Fitting a nanobody to a MoaD/ThiS family protein

This site, on a MoaD/ThiS family protein from Gallionellaceae, poses a mixed chemical problem. Oily and aromatic side chains lie among charged residues and polar backbone, so a binder must cover greasy surface without stranding groups that need water or a hydrogen bond.

Target sequence: MNKFFRSLFGFSLESRHEIEIMYFGRVSDFLMMTSERVGISMEKYTLEQMLNRLRKRGDRWAYELDNSYVICLINGKNALLSDNLKAGDEVGIYSRESMFEM

Starting nanobody: QVQLQESGGGLVQAGGSLRLSCAASGQISGILVVGWFRQAPGKEREFVALIQLIDGDEYYADSVQGRFTISRDNAETTVYLQMNSLKPEDTAVYYCAAAVNGKRGPFSLKRYWGQGTQVTVSS

This is the structural model for those sequences.
Amino acid sequence: MNKFFRSLFGFSLESRHEIEIMYFGRVSDFLMMTSERVGISMEKYTLEQMLNRLRKRGDRWAYELDNSYVICLINGKNALLSDNLKAGDEVGIYSRESMFEM
Amino acid sequence: QVQLQESGGGLVQAGGSLRLSCAASGQISGILVVGWFRQAPGKEREFVALIQLIDGDEYYADSVQGRFTISRDNAETTVYLQMNSLKPEDTAVYYCAAAVNGKRGPFSLKRYWGQGTQVTVSS
């Protein structure tokens, strides 16, 4: 599934305005996804706005990506929900327990 | 690269309070989160609380919610666990842990653990 969806999204010129999202632990298991590339606008686009778009995919996404349950890193560093995303950024989404390998 | 030292454990009567400290040293600027875990004899280690250092967000296991509080000092070198209304079932070795950004890429976290401090709650 991931390869076909990445291929479909790769048909557009979103590569210069893309980020990669990687999912770890419970988040990956329950969303049945390890990673994806998504397009972002040229305008300011915050981590919170990205999460809100993902949450709108369905109830499971809204539940698993709740701010109370996940920690997000941008390029391997702590990030605020207000931080802007840029083309080429890598966002890691962890369940809080997966930060400690429980 | 990071060393963690717990302190503050001891013997306390049920209903009492203890405050645990986790002092971090070494390459501490890279710490993303600090957590407290506990392990009772014959049981698996379990999550107690964590704090995300960028914004101070706190997260608790259901079993300690409302009784325990995680916090940090202004220098962010020490993380505390204030344990109130202690019960005999809180008896365990308490461990501090830190997750640090790994050098091998943004998805390779390193984890460091303290040696543990014993908390014993008598009825």

All structures and binding outcomes here are computed predictions, not measurements. Numbering runs sequentially along each chain, without an antibody scheme. Every swap is in the binder, and each mutant is made from, and compared with, the best design so far.

1. Q: How would you describe the impact of E58→P, A99→V and R104→Y on binding? A: Positive, by prediction, and this mutant becomes the best design so far. In CDR3, binder A99 touches target M99, while the larger valine also reaches target F100, plausibly filling a hydrophobic gap. Binder V33 picks up target I71. Positions 58 and 104 make no lasting contact before or after, though indirect contributions remain possible.

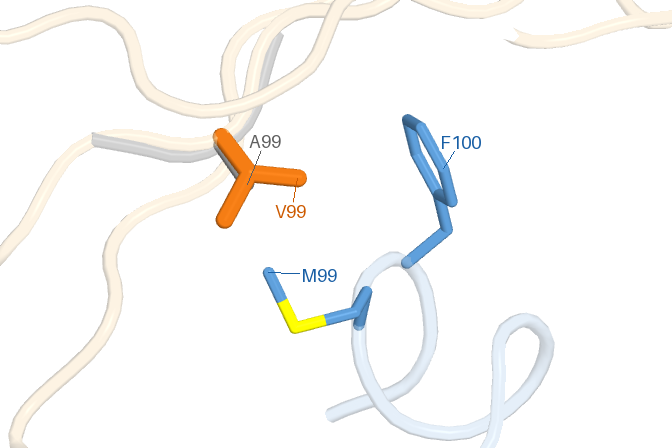
A99→V beside target M99 and F100, with the old side chain gray, the new one orange and target residues blue. Only one of the repeated predictions is pictured each time, with dashes for its possible hydrogen bonds; the text follows the consensus of the predictions, so the two can differ.

2. Q: If I54→L, Y59→L and L109→M are made, does binding suffer? A: Yes, predicted binding suffers badly. Beforehand, I54 in CDR2 rests on target N78, A79 and L80, binder Y59 grazes target S68, and L109 in CDR3 meets target Y94 and M99. The mutant cannot be placed reliably, so contacts do not explain why these fairly mild swaps cost so much.

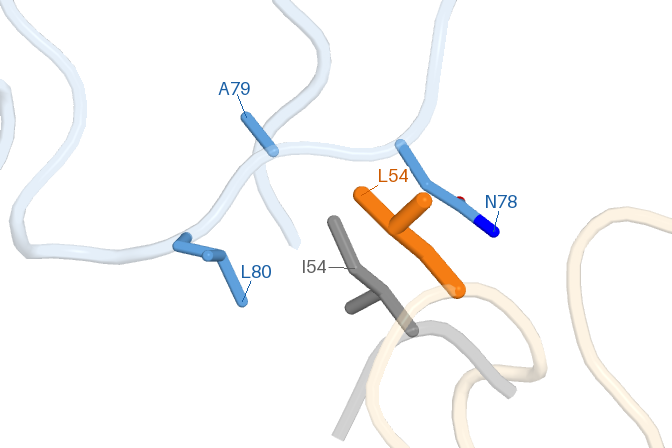
I54→L with target N78, A79 and L80.

3. Q: Any binding benefit from I54→D and F107→R? A: None, the pair is a large predicted liability, with no dependable bound arrangement. In CDR3, F107 normally covers target strand residues M22, F24, E90, V91 and G92. Both swaps put charge where hydrophobic side chains sit, and stripping water from those charges may be costly.

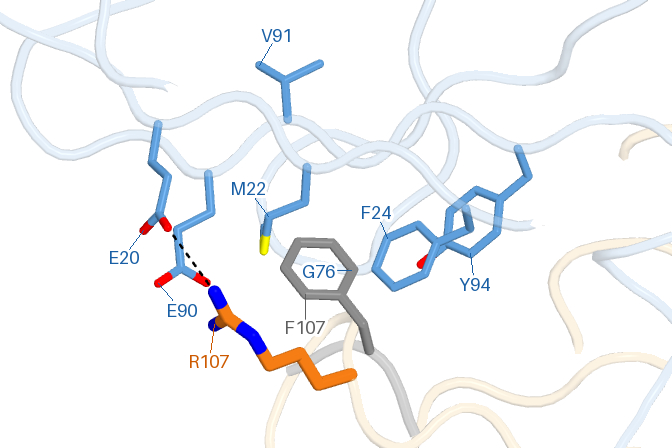
F107→R with target residues including E20, M22, F24 and E90.

4. Q: What do G35→S, V99→T and L109→A do to binding? A: They severely impair modelled binding and leave the docking uncertain. Serine at 35, in CDR1, and threonine at 99 bring hydroxyls near the target's F100 ring, while alanine removes most of the side chain that meets target Y94 and M99. Any of these could weaken hydrophobic packing.

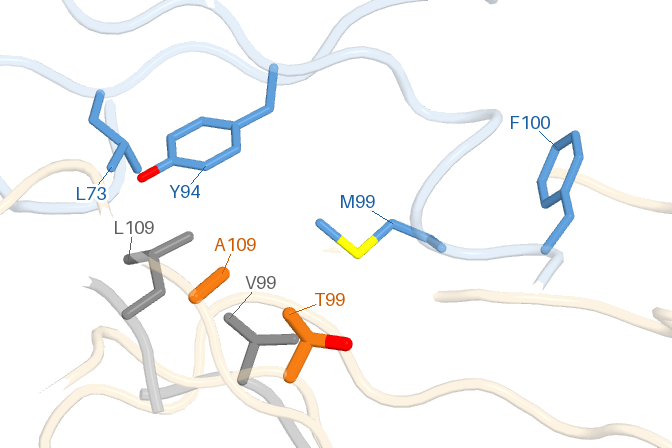
V99→T and L109→A with target L73, Y94, M99 and F100.

5. Q: What is the impact of G35→N, L53→P and F107→Y? A: Negative, the prediction says. Binder N35 settles against target F100, and P53 skims target N78 as leucine does. But binder Y107 holds none of phenylalanine's strand contacts, perhaps because its hydroxyl fits poorly. Binder L32 also loses its packing against target K77 and N78.

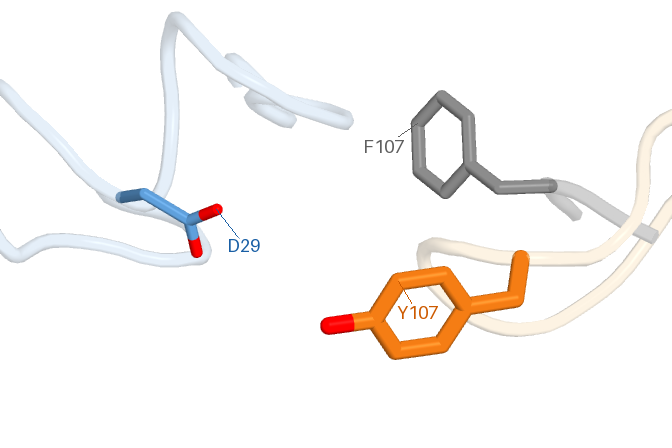
F107→Y near target D29, with the old binder laid onto the new pose.

6. Q: Would binding suffer with A97→K and P106→T? A: Yes, a steep decline is predicted. In CDR3, K97 keeps alanine's contact with target F100 and adds a hydrogen bond to its backbone, while T106, like proline, only brushes target G76 and E90. Binder V33 loses target I71. These small changes hardly explain the decline, though burying lysine's charge might.

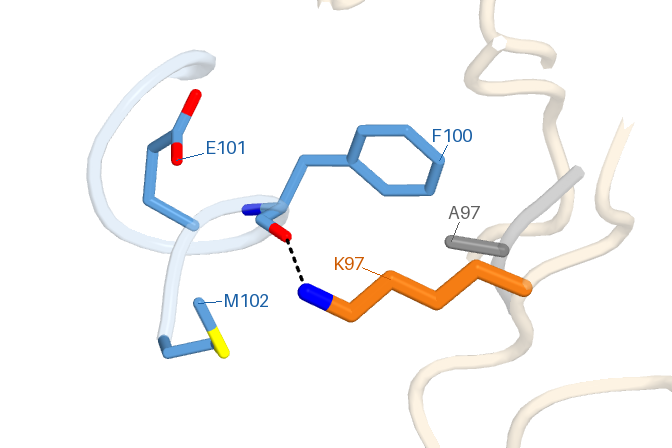
A97→K with target F100, E101 and M102.

7. Q: Is there any benefit from G35→K, Y59→W and L109→M? A: None, computed binding falls sharply and no trustworthy complex emerges. Binder G35 lies close to target F100, where lysine may not fit. Tryptophan adds bulk near target S68, and flexible methionine replaces the leucine against target Y94 and M99. Their effects cannot be separated.

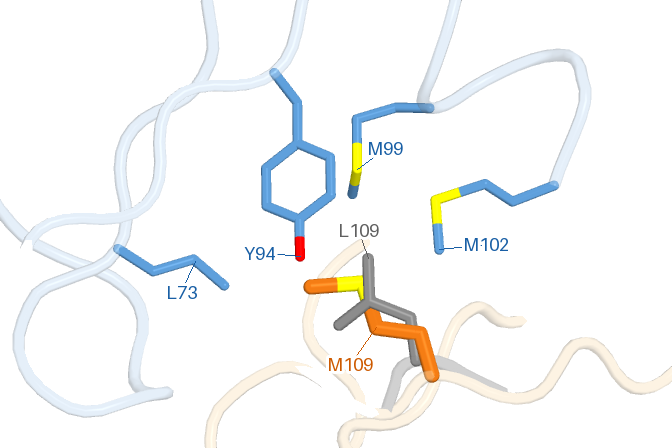
L109→M with target L73, Y94, M99 and M102.

8. Q: How do L32→M, I54→K and L109→M affect binding? A: They are expected to impair it greatly. In CDR1, L32 lies against target L73, K77 and N78, with a backbone hydrogen bond to N78. Binder I54 holds the same target loop, so changing both may loosen that grip, although the mutant's placement is too uncertain to tell.

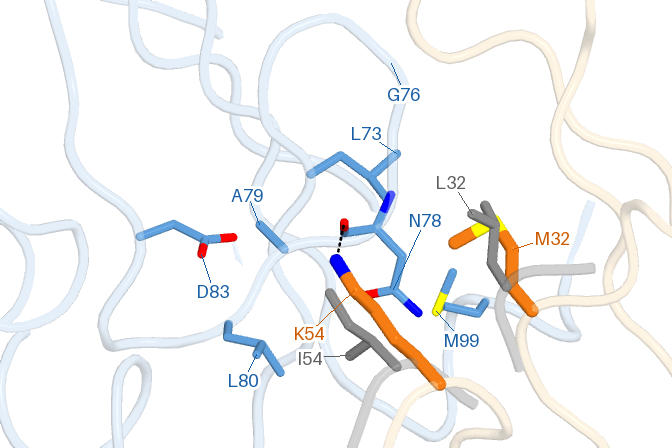
L32→M and I54→K with target residues including L73, N78, A79 and L80.

9. Q: How would you describe the effect of I54→D, P106→S and F107→R? A: Negative, as modelled. Binder D54 gives up isoleucine's packing and merely grazes target N78. Binder R107 keeps target M22 and forms a salt bridge with target E20, but loses the other strand contacts. Binder S106 meets target F24 and makes a backbone hydrogen bond to target Y94. Only P106→S distinguishes this from mutant 3, so serine appears to soften the damage.

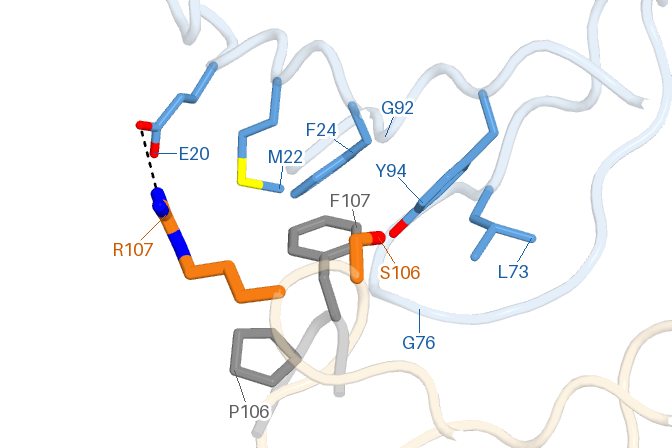
F107→R and P106→S with target residues including E20, M22, F24 and Y94.

10. Q: If L32→S, Y59→V and V99→W are made, does binding suffer? A: Yes, heavily in the prediction, which finds no convincing pose. Serine removes the hydrocarbon that meets target L73, and valine shortens a side chain that only skims target S68. Tryptophan may be too large for the space beside target M99 and F100.

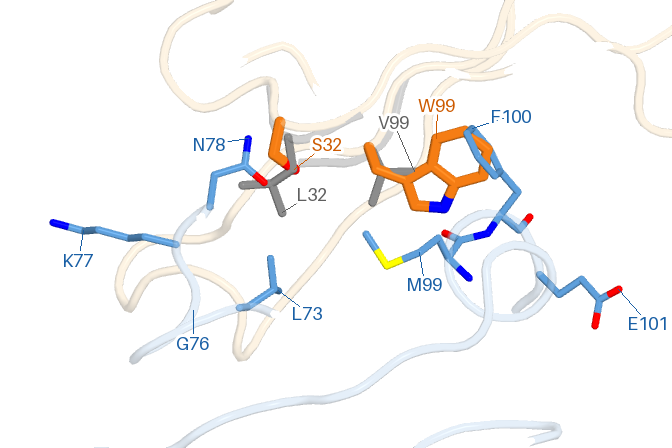
L32→S and V99→W near target L73, N78, M99 and F100, with the mutant laid onto the earlier design's pose.

11. Q: Any binding benefit from I54→L, F107→L and R111→K? A: None, they are a major predicted liability. Binder L54 preserves isoleucine's contacts, but L107 loses hold of the target strands. In CDR3, R111 hydrogen-bonds to the backbone of target S98, M99 and E101, whereas lysine bonds to that of target M102. Losing the aromatic ring and arginine's spread of hydrogen-bond donors is a plausible cause.

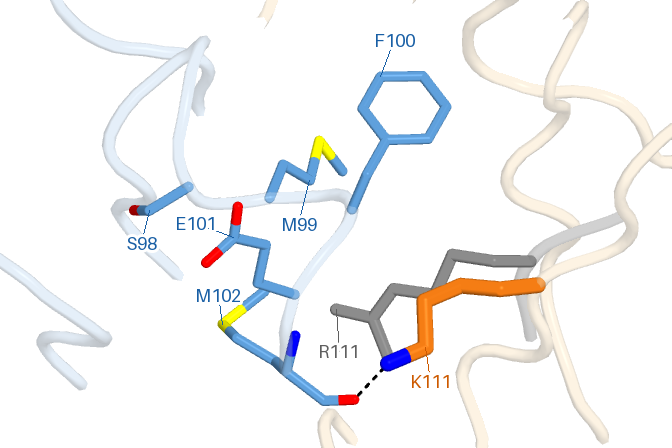
R111→K with target S98, M99, F100, E101 and M102.

12. Q: What do Y59→R and P106→F do to binding? A: They greatly enhance predicted binding, and this mutant becomes the best design so far. Where proline only brushes target G76 and E90, phenylalanine nestles among target M22, F24, L73, N75, G76, E90, V91, G92 and Y94. In CDR2, R59 turns a glancing touch on target S68 into packing and hydrogen-bonds to the backbone of target N67 and V70. Burying the ring and satisfying backbone carbonyls could both help, but neither swap is tested alone.

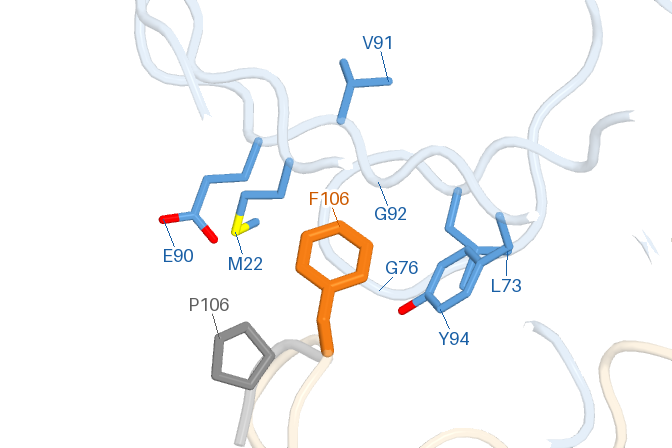
P106→F with target M22, L73, G76, E90, V91, G92 and Y94.

13. Q: What is the impact of A97→M and F106→W? A: Strongly negative, by prediction, with no reliable placement. Both swaps enlarge side chains already in contact, binder A97 with target F100 and binder F106 with the target strands. Overcrowding at either spot is a reasonable guess.

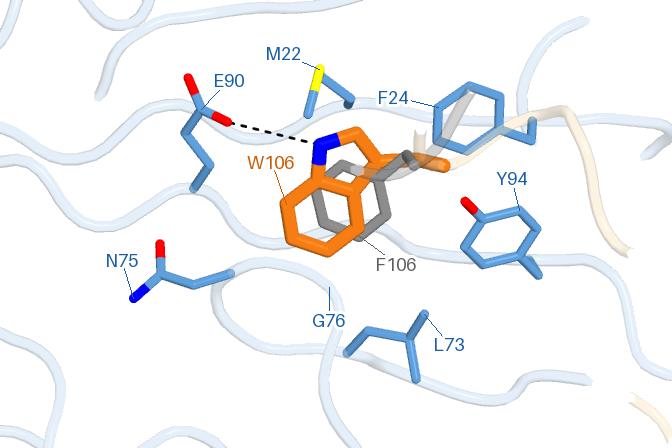
F106→W with target residues including M22, F24, L73 and Y94.

14. Q: Would binding suffer with L32→F and F107→W? A: Yes, it is expected to weaken. Binder F32 adds target M99 but loses the backbone hydrogen bond to target N78. Binder F107 by now only grazes target F24, while tryptophan leans on target M22 and F24. The larger rings may unsettle the fit elsewhere, since binder R59 loses its bond to target V70 and binder F106 leaves target N75.

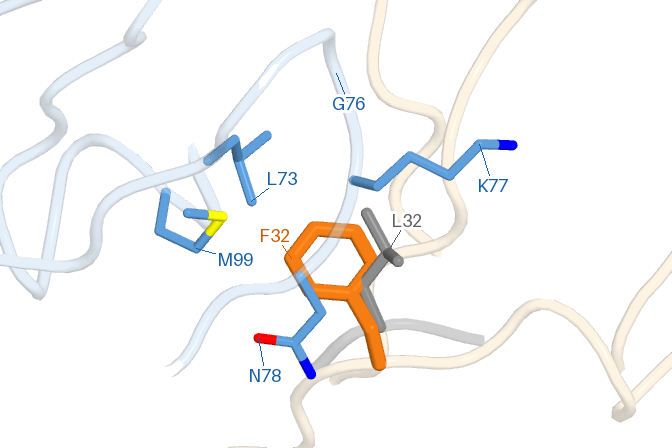
L32→F with target L73, G76, K77, N78 and M99.

15. Q: Is there any benefit from Q52→F, I54→R and F106→T? A: None, they are a predicted liability. In CDR2, F52 keeps target I71 but cannot make glutamine's hydrogen bond to target N78, and R54 lets go of target A79 and L80. Binder T106 retains only target N75 and G76, and binder L32 loses its contacts. A new hydrogen bond from binder D55 to target N78 apparently does not compensate.

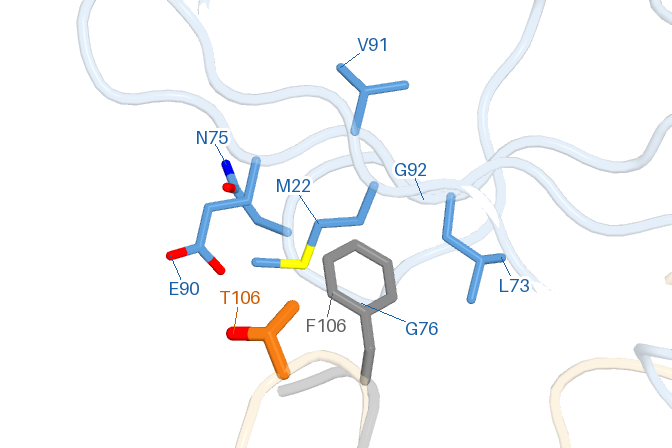
F106→T with target residues including M22, L73, N75 and G76.

16. Q: How do Q52→F, G102→K and F106→T affect binding? A: They sharply impair computed binding, and the nanobody shifts position. Binder F52 moves to target R96 and M99, T106 holds nothing steadily, and K102, like glycine, has no lasting contact. Binder D55 and D57 gain salt bridges with target R96, but these seem a poor substitute for the ring anchored at 106.

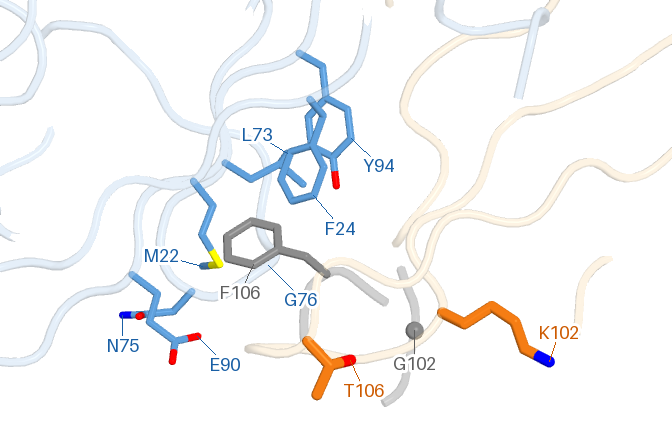
F106→T and G102→K with target residues including M22, F24, L73 and Y94.

17. Q: How would you describe the impact of I54→M, A97→D and F106→P? A: Very negative in the prediction, with no credible docking. Restoring proline removes the ring from the target strands, aspartate places charge beside target F100, and methionine reshapes the contact with target N78, A79 and L80. Each could contribute.

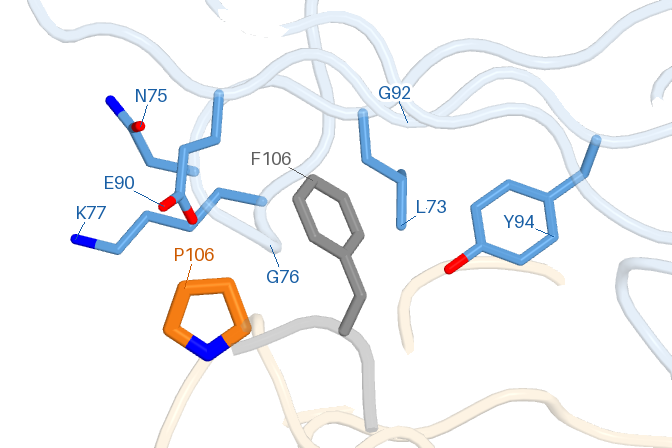
F106→P near target L73, G76, E90 and Y94, with the mutant laid onto the earlier design's pose.

The best design overall is mutant 12, which carries E58→P, Y59→R, A99→V, R104→Y and P106→F. It is predicted to bind far better than the starting nanobody, with a confidently modelled interface.

Its sequence: QVQLQESGGGLVQAGGSLRLSCAASGQISGILVVGWFRQAPGKEREFVALIQLIDGDPRYADSVQGRFTISRDNAETTVYLQMNSLKPEDTAVYYCAAVVNGKYGFFSLKRYWGQGTQVTVSS

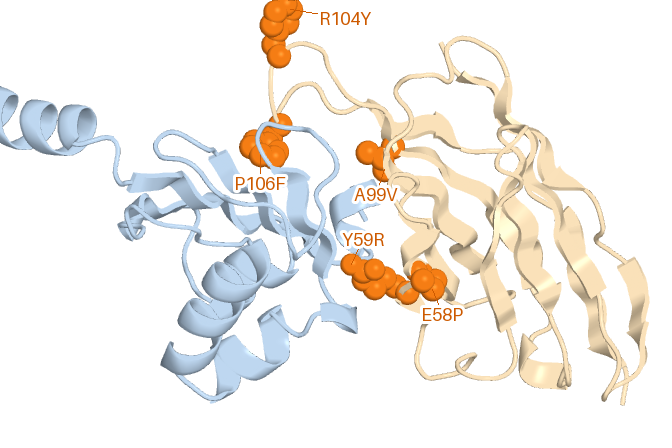
The whole final complex, with the target pale blue, the binder pale orange and side chains that differ from the start as orange spheres.

What does this target want from a binder? The predictions favor phenylalanine at binder 106, set against the strand surface around target M22, F24, L73 and Y94, with F107 and L109 kept nearby. Around target M99 and F100, they favor compact nonpolar binder residues, V33, A97 and V99, backed by framework F37 and W113. The target loop from N78 to L80 is held by the binder's aliphatic L32 and I54 and hydrogen-bonding Q52. Arginine suits binder 59 and 111, where it can bond to target backbone, and R111 also pairs with target E101.

Because the swaps come in groups, the cautions are inferences. The predictions disfavor charge at binder 35, 54 and 97, extra bulk at 97, tryptophan at 99 or 106, and trading hydrophobic packing for small or polar side chains. A new hydrogen bond or salt bridge is no assurance of better predicted binding when that packing is lost.